Mutating a minibinder against a CoA-binding domain-containing protein

The target, a CoA-binding domain-containing protein or possibly one domain of it: MNDTNRLQEILESCRTIAVVGLSNKPHRASYGVASYLLHHGYTIIPVNPTIDEVLGQQSYPTLSDIPVTVDMVDCFRRSEEMEALAVEAIAIRARVLWMQLGVVNEKARDMAEAAGLQVVMDRCTKIDHARLLGSNG

The starting minibinder, 70 residues long: GPPFSPEEREELVETFLAKAADPLDEVRARQPDAPEEKLQEVIRHYREKFLEEFGETERFDEFARDFLSQ

The site on the target has a nonpolar patch around Ala29, Phe76, Leu101 and Ile127, bordered by the charged Arg28, Arg78, Asp122, Lys126 and Arg131. The binder covers it with two helices and its N-terminal loop. All structures and outcomes here are predictions, with no binding measurements behind them. Each round mutates the parent, meaning the best design so far, and every mutation is in the binder.

Round 1. Lys19 to Ile, Glu53 to Arg and Phe54 to Tyr together rank far worse, leaving no reliable model of the complex. In the parent, Lys19 lies against target Ala29, Phe76 and Leu101 and hydrogen bonds to the Leu101 backbone, which an isoleucine side chain cannot do. Binder Glu53 pairs with target Arg123 and Arg131, so arginine there would face its own charge. Either change could be responsible, while binder Phe54 only grazes target Ile127.

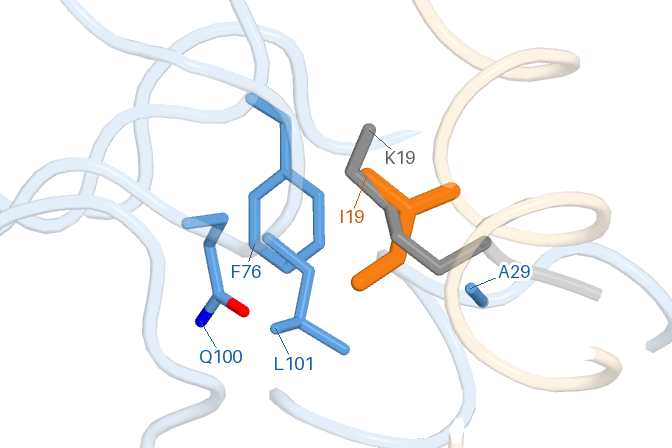
Lys19 to Ile, with the old side chain gray, the new one orange, and target Ala29, Phe76, Gln100 and Leu101 blue. The close-ups each come from a single predicted structure, whose polar contacts are dashed; the text counts only contacts that most of the models share.

Round 2. With Glu26 to Thr, Tyr46 to Glu and Glu52 to Met, predicted binding is far weaker, and the binder has no clear placement. Its Tyr46 normally covers target Leu101 and Gly102 and hydrogen bonds to the Leu101 backbone, a job that probably suits a carboxylate poorly. Threonine also cannot keep Glu26's salt bridge to target Arg78. Binder Glu52 has no persistent contact to lose.

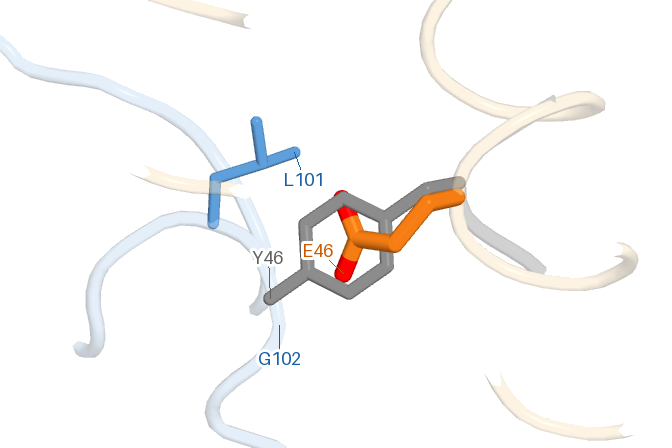
Tyr46 to Glu, overlaid on the parent's pose beside target Leu101 and Gly102.

Round 3. Thr15 to Ile with Ala18 to Tyr is predicted to destabilize the complex. Ile15 still touches target Lys126 but lacks the hydroxyl that hydrogen bonds to it, and Tyr18 gives up alanine's contact with target Ala29. Elsewhere, binder Lys19 loses its hydrogen bond and binder Asp22 and Lys49 lose their salt bridges, suggesting a disturbance across both helices.

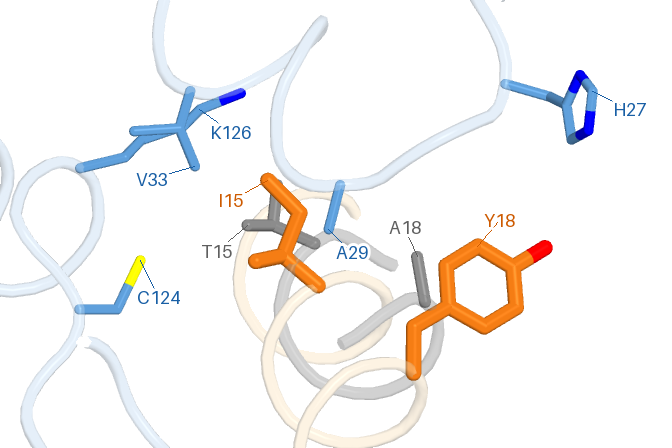
Thr15 to Ile and Ala18 to Tyr, with target His27, Ala29, Val33, Cys124 and Lys126.

Round 4. Ala18 to Ile plus Glu52 to Asp gives much lower predicted affinity and no dependable pose. The parent's Ala18 sits directly against target Ala29, whereas its Glu52 has no regular partner. Crowding at position 18 is a reasonable guess, although aspartate could also weaken the second helix.

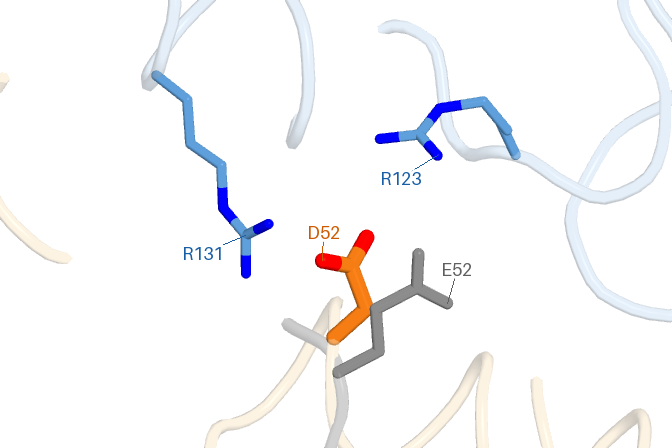
Glu52 to Asp, shown with target Arg123 and Arg131.

Round 5. Ala18 to Leu, Glu26 to Phe and Glu52 to Asp rank far worse as a set, and the docking is uncertain. Leucine adds bulk opposite target Ala29, and phenylalanine removes the charge that pairs with target Arg78. Since Asp52 is present again, its effect remains entangled with that of enlarging position 18.

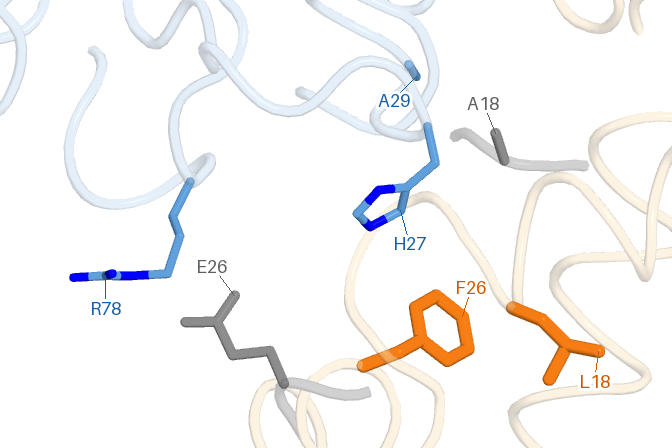
Glu26 to Phe and Ala18 to Leu, laid onto the parent's pose with target His27, Ala29 and Arg78.

Round 6. Combining Ala18 to Ile with Lys49 to Leu is predicted to destabilize the complex severely. No convincing pose remains to inspect. In the parent, Lys49 rests on target Leu101 and engages target Asp122 through both a salt bridge and a hydrogen bond to its backbone. Leucine could supply only the nonpolar part, and Ile18 may add its own cost.

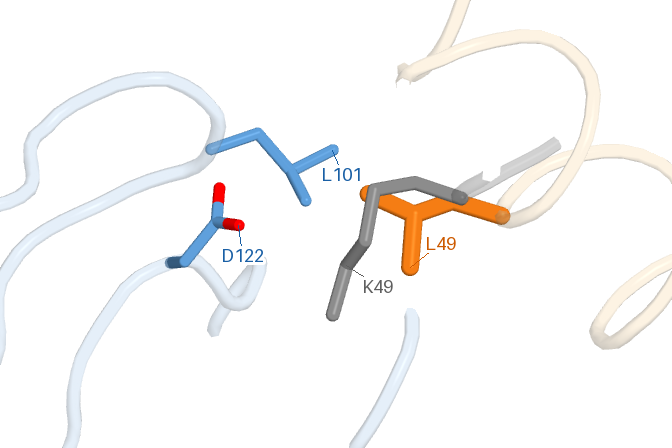
Lys49 to Leu beside target Leu101 and Asp122.

Round 7. Lys19 to His with Glu26 to Asp makes predicted binding much stronger, and this design becomes the parent. His19 keeps the contacts with target Ala29, Phe76 and Leu101 and adds Gln100 and Cys124, though lysine's hydrogen bond is gone. The shorter Asp26 loses its hold on target Arg78 in this model. A compact ring fitting the patch more snugly is the likely explanation, but the mutations are not tested apart.

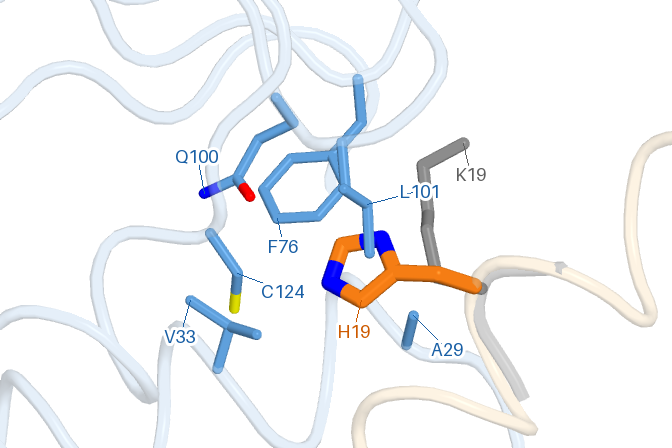
Lys19 to His among target Ala29, Val33, Phe76, Gln100, Leu101 and Cys124.

Round 8. Glu8 to His and His19 to Val lower the predicted affinity. His8 gains a contact with target Ala130, but Val19 reaches only target Ala29 and Leu101, letting go of Phe76, Gln100 and Cys124. This suggests that reach and shape matter more at position 19 than hydrophobicity alone.

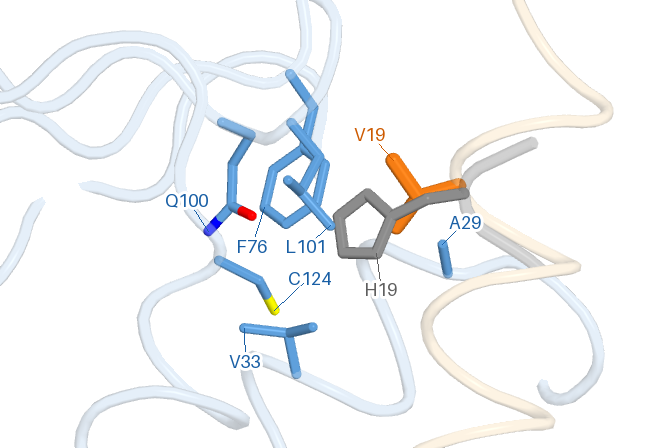
His19 to Val, with target Ala29, Val33, Phe76, Gln100, Leu101 and Cys124.

Round 9. The pairing of Phe4 to Tyr and Glu53 to Arg ranks worse. The binder adopts a different pose, in which Tyr4 lacks phenylalanine's contacts with target Ala130 and Arg131. Position 53 trades its salt bridge to target Arg131 for one to target Asp122. The reversed charge may help drive that shift, and the new pairing apparently fails to repay the losses.

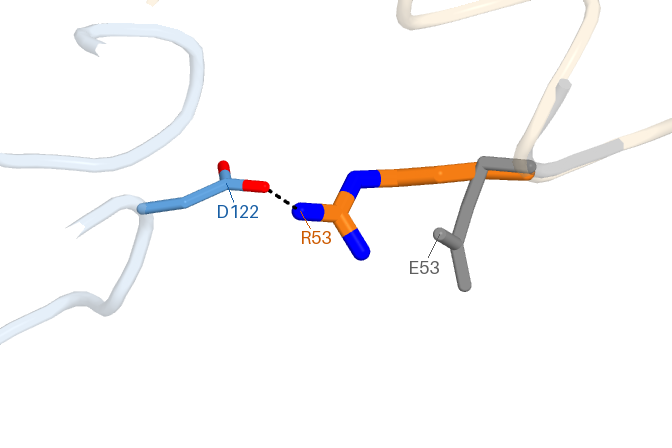
Glu53 to Arg near target Asp122, with the parent laid onto the new pose.

Round 10. Phe4 to Gln and Phe16 to Val leave predicted binding about the same. Gln4 only brushes target Arg131, and Val16 keeps target Leu101 but loses Ile127. Meanwhile binder Asp22 gains contacts with target Arg28 and Ala29, and binder Asp26 pairs with that arginine, which may offset the missing rings. The parent is kept.

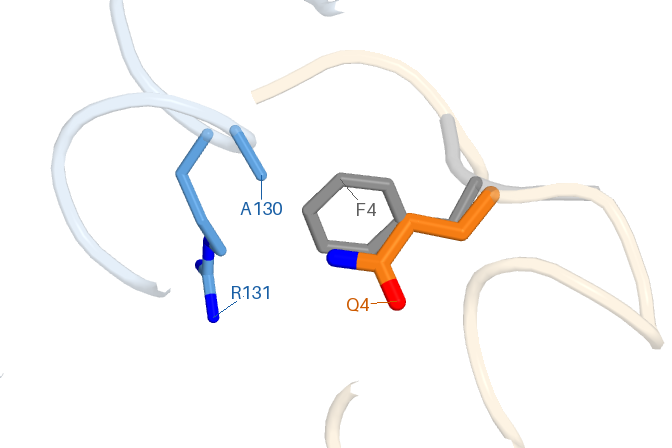
Phe4 to Gln beside target Ala130 and Arg131.

Round 11. Pro2 to Tyr, His45 to Glu and Lys49 to His weaken predicted binding. Glu45 loses the hydrogen bond to target Asp122, while His49 hydrogen bonds to that aspartate without lysine's salt bridge or contact with target Leu101. Binder Tyr46 also stops lying against target Leu101 and Gly102. The second helix seems to loosen by more than Tyr2's new contact with target Gly134 can make up.

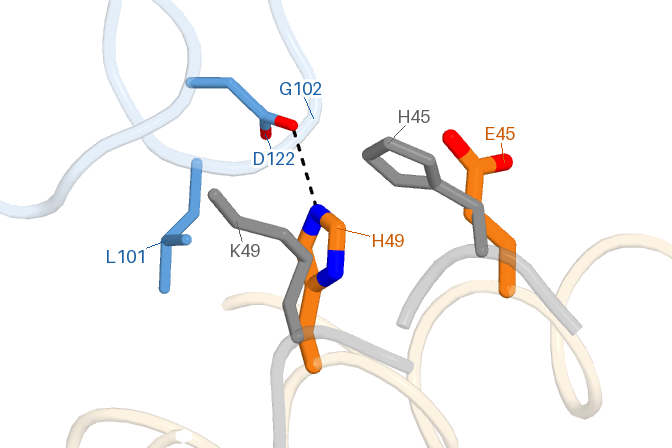
Lys49 to His and His45 to Glu, with target Leu101, Gly102 and Asp122.

Round 12. After Pro2 to Gln and Asp22 to Val, predicted affinity is essentially unchanged, so the parent stays. Position 2 has no lasting contact either way. Val22 gives up the salt bridge to target Arg28 and hardly meets it, implying that this ion pair contributes little on balance.

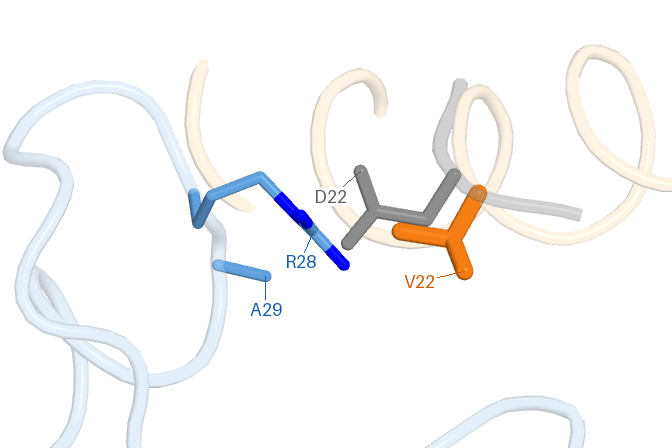
Asp22 to Val beside target Arg28 and Ala29.

Round 13. Asp22 to Tyr with His45 to Asn ranks about level with the parent and is not carried forward. Tyr22 lies against target Arg28 in place of the salt bridge. Asn45 loses the hydrogen bond to target Asp122, and binder Tyr46 and Lys49 shed some contacts, while binder Arg30 gains one with target Arg78. Gains and losses may simply cancel.

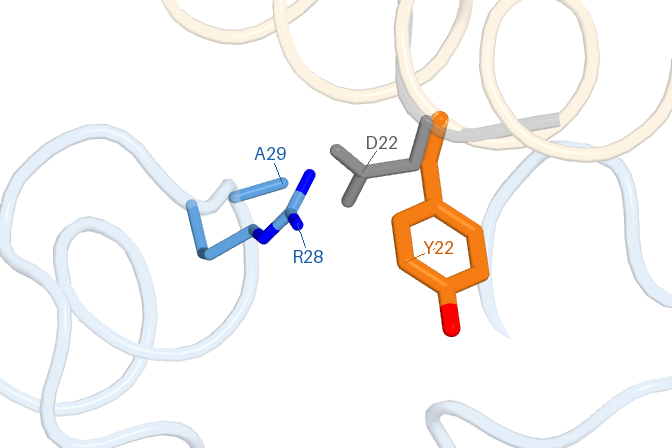
Asp22 to Tyr beside target Arg28 and Ala29.

Round 14. Pro2 to Asn, Glu11 to Asp and Pro23 to Ile are predicted to stabilize the complex, giving a new parent. Asp11 keeps the salt bridge to target Lys126, and neither Asn2 nor Ile23 touches the target consistently, so their own contacts do not explain the gain. Elsewhere, binder Asp22 settles against target Arg28 and hydrogen bonds to the Ala29 backbone, and binder Arg30 meets target Arg78. Removing a proline from the first helix may let it seat better, though no variant isolates this.

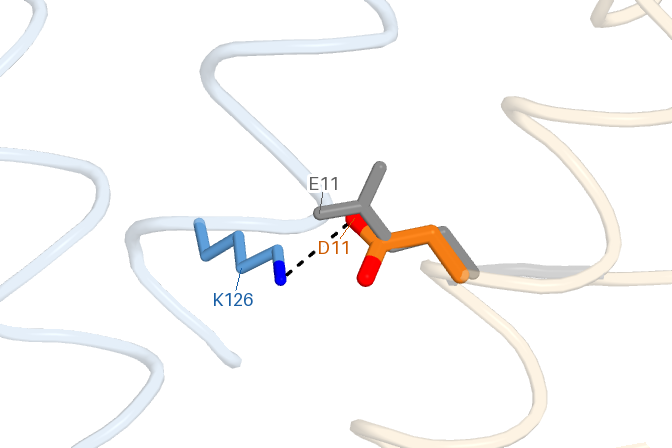
Glu11 to Asp with target Lys126.

Round 15. Gly1 to Ser and Asp33 to Glu make no appreciable difference to predicted binding, and neither is kept. Both are loop positions that form no persistent contact with the target before or after mutation.

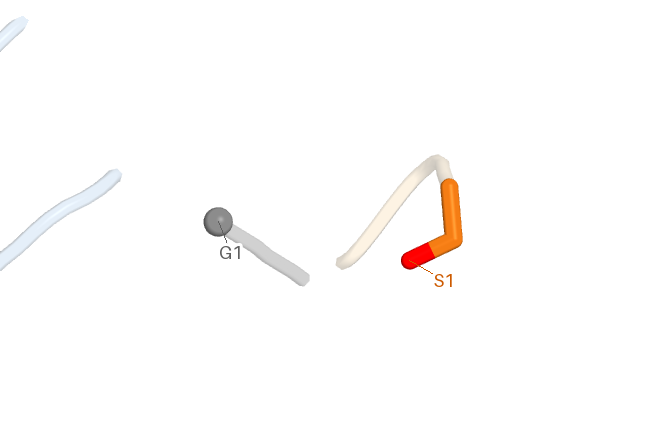
Gly1 to Ser, with the parent laid onto the new pose and no target residue near enough to draw.

Round 16. With Asp11 to Phe, Ala18 to Pro and Asp26 to Pro, predicted affinity falls sharply and the binder cannot be placed reliably. In this parent, Asp11 pairs with target Lys126 and Asp26 does reach target Arg78, and both charges are removed. Proline also lacks the amide hydrogen used in helical bonding, so the first helix may distort, including where it meets target Ala29.

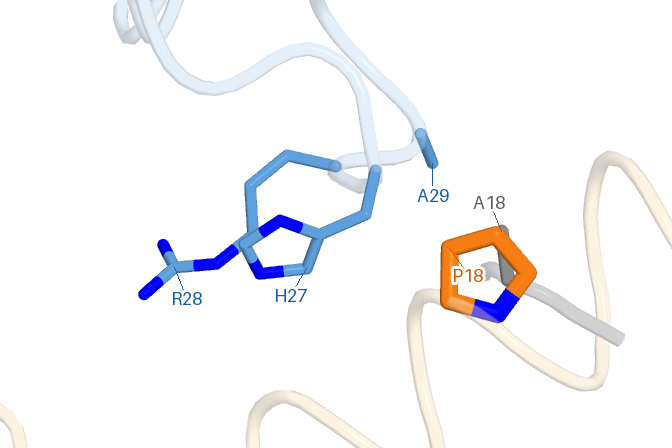
Ala18 to Pro near target His27, Arg28 and Ala29.

Round 17. Gly1 to Ser, Glu8 to Gln and Val27 to Ile rank much like the parent, which is retained. Gln8 exchanges glutamate's hydrogen bond to target Ser135 for a glancing contact with target Ala130, so that bond looks dispensable. Binder positions 1 and 27 remain without regular partners.

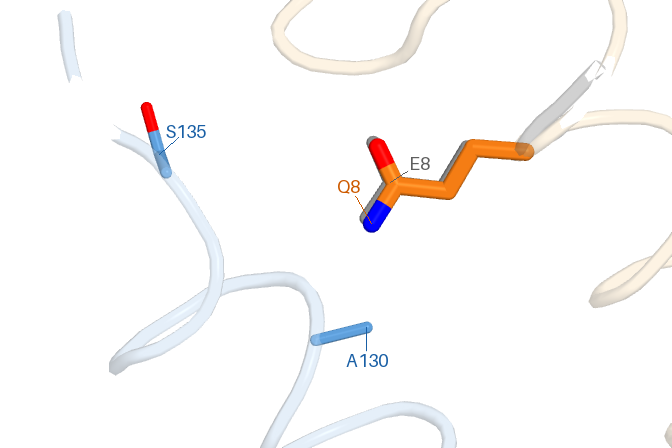
Glu8 to Gln with target Ala130 and Ser135.

Round 18. Leu12 to Glu, Ala18 to Gln and Lys49 to Tyr give far weaker predicted binding, with no trustworthy pose. The parent's Leu12 nestles against target Lys126, Ile127 and Ala130, where burying a carboxylate would probably be costly. Gln18 enlarges the side chain facing target Ala29, and Tyr49 cannot form the salt bridge to target Asp122. Any of these could contribute.

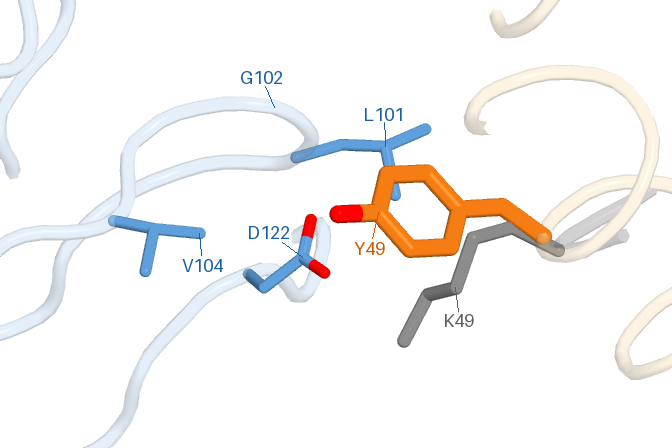
Lys49 to Tyr, overlaid on the parent's pose with target Leu101, Gly102, Val104 and Asp122.

Round 19. Phe4 to Trp, Glu8 to Gln and Ala18 to Val hold predicted affinity roughly steady, and the parent stands. Trp4 keeps target Arg131 but loses Ala130, and Gln8 drops the bond to target Ser135. Val18 touches both target Arg28 and Ala29, while binder Thr15 picks up target Ile127. Position 18 thus appears to have room for a modest enlargement, at least in this background.

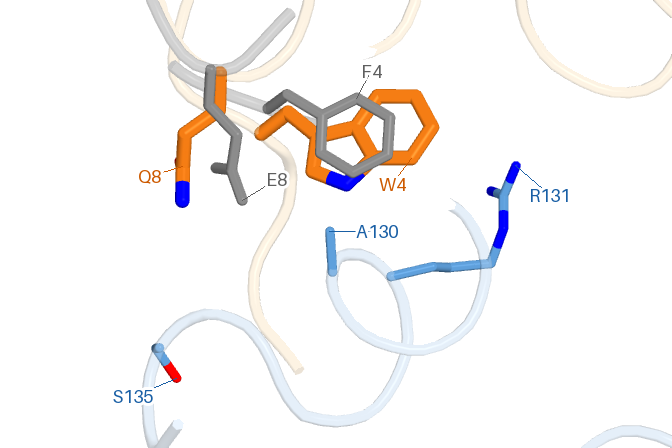
Phe4 to Trp and Glu8 to Gln, with target Ala130, Arg131 and Ser135.

The best design overall comes from round 14 and ranks far better than the start. It carries Lys19 to His and Glu26 to Asp from round 7, together with Pro2 to Asn, Glu11 to Asp and Pro23 to Ile, and its interface is modelled with confidence.

Its sequence: GNPFSPEEREDLVETFLAHAADILDDVRARQPDAPEEKLQEVIRHYREKFLEEFGETERFDEFARDFLSQ

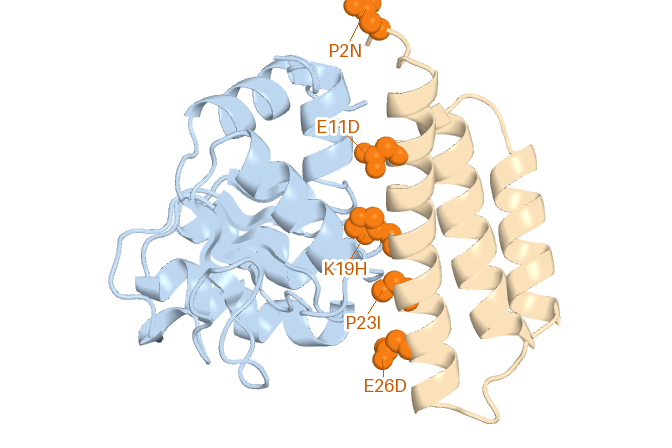
The final complex, with the target pale blue, the binder pale orange and side chains that differ from the start as orange spheres.

The predictions favor a binder that covers the target's nonpolar patch closely and complements the charges around it, though every inference about a single position comes from combined mutations. On the first helix, they favor histidine at 19 against target Ala29, Phe76, Gln100, Leu101 and Cys124, a nonpolar Leu12 against target Ile127, and alanine or valine at 18. Binder Thr15 and an acid at 11 hold target Lys126, and the best design has no proline at 23. On the second helix, they favor Tyr46 over target Leu101 and Gly102, Lys49 paired with target Asp122, and Glu53 paired with target Arg131.

Binder positions 1, 2, 4, 8, 16, 22, 27, 33 and 45 each accept at least one substitution with little net predicted cost. The changes to avoid are those that accompany weaker predicted binding: anything larger than valine at 18, new prolines in the first helix, valine or isoleucine at 19, an acid at 12 or 46, loss of the lysine at 49, and arginine at 53.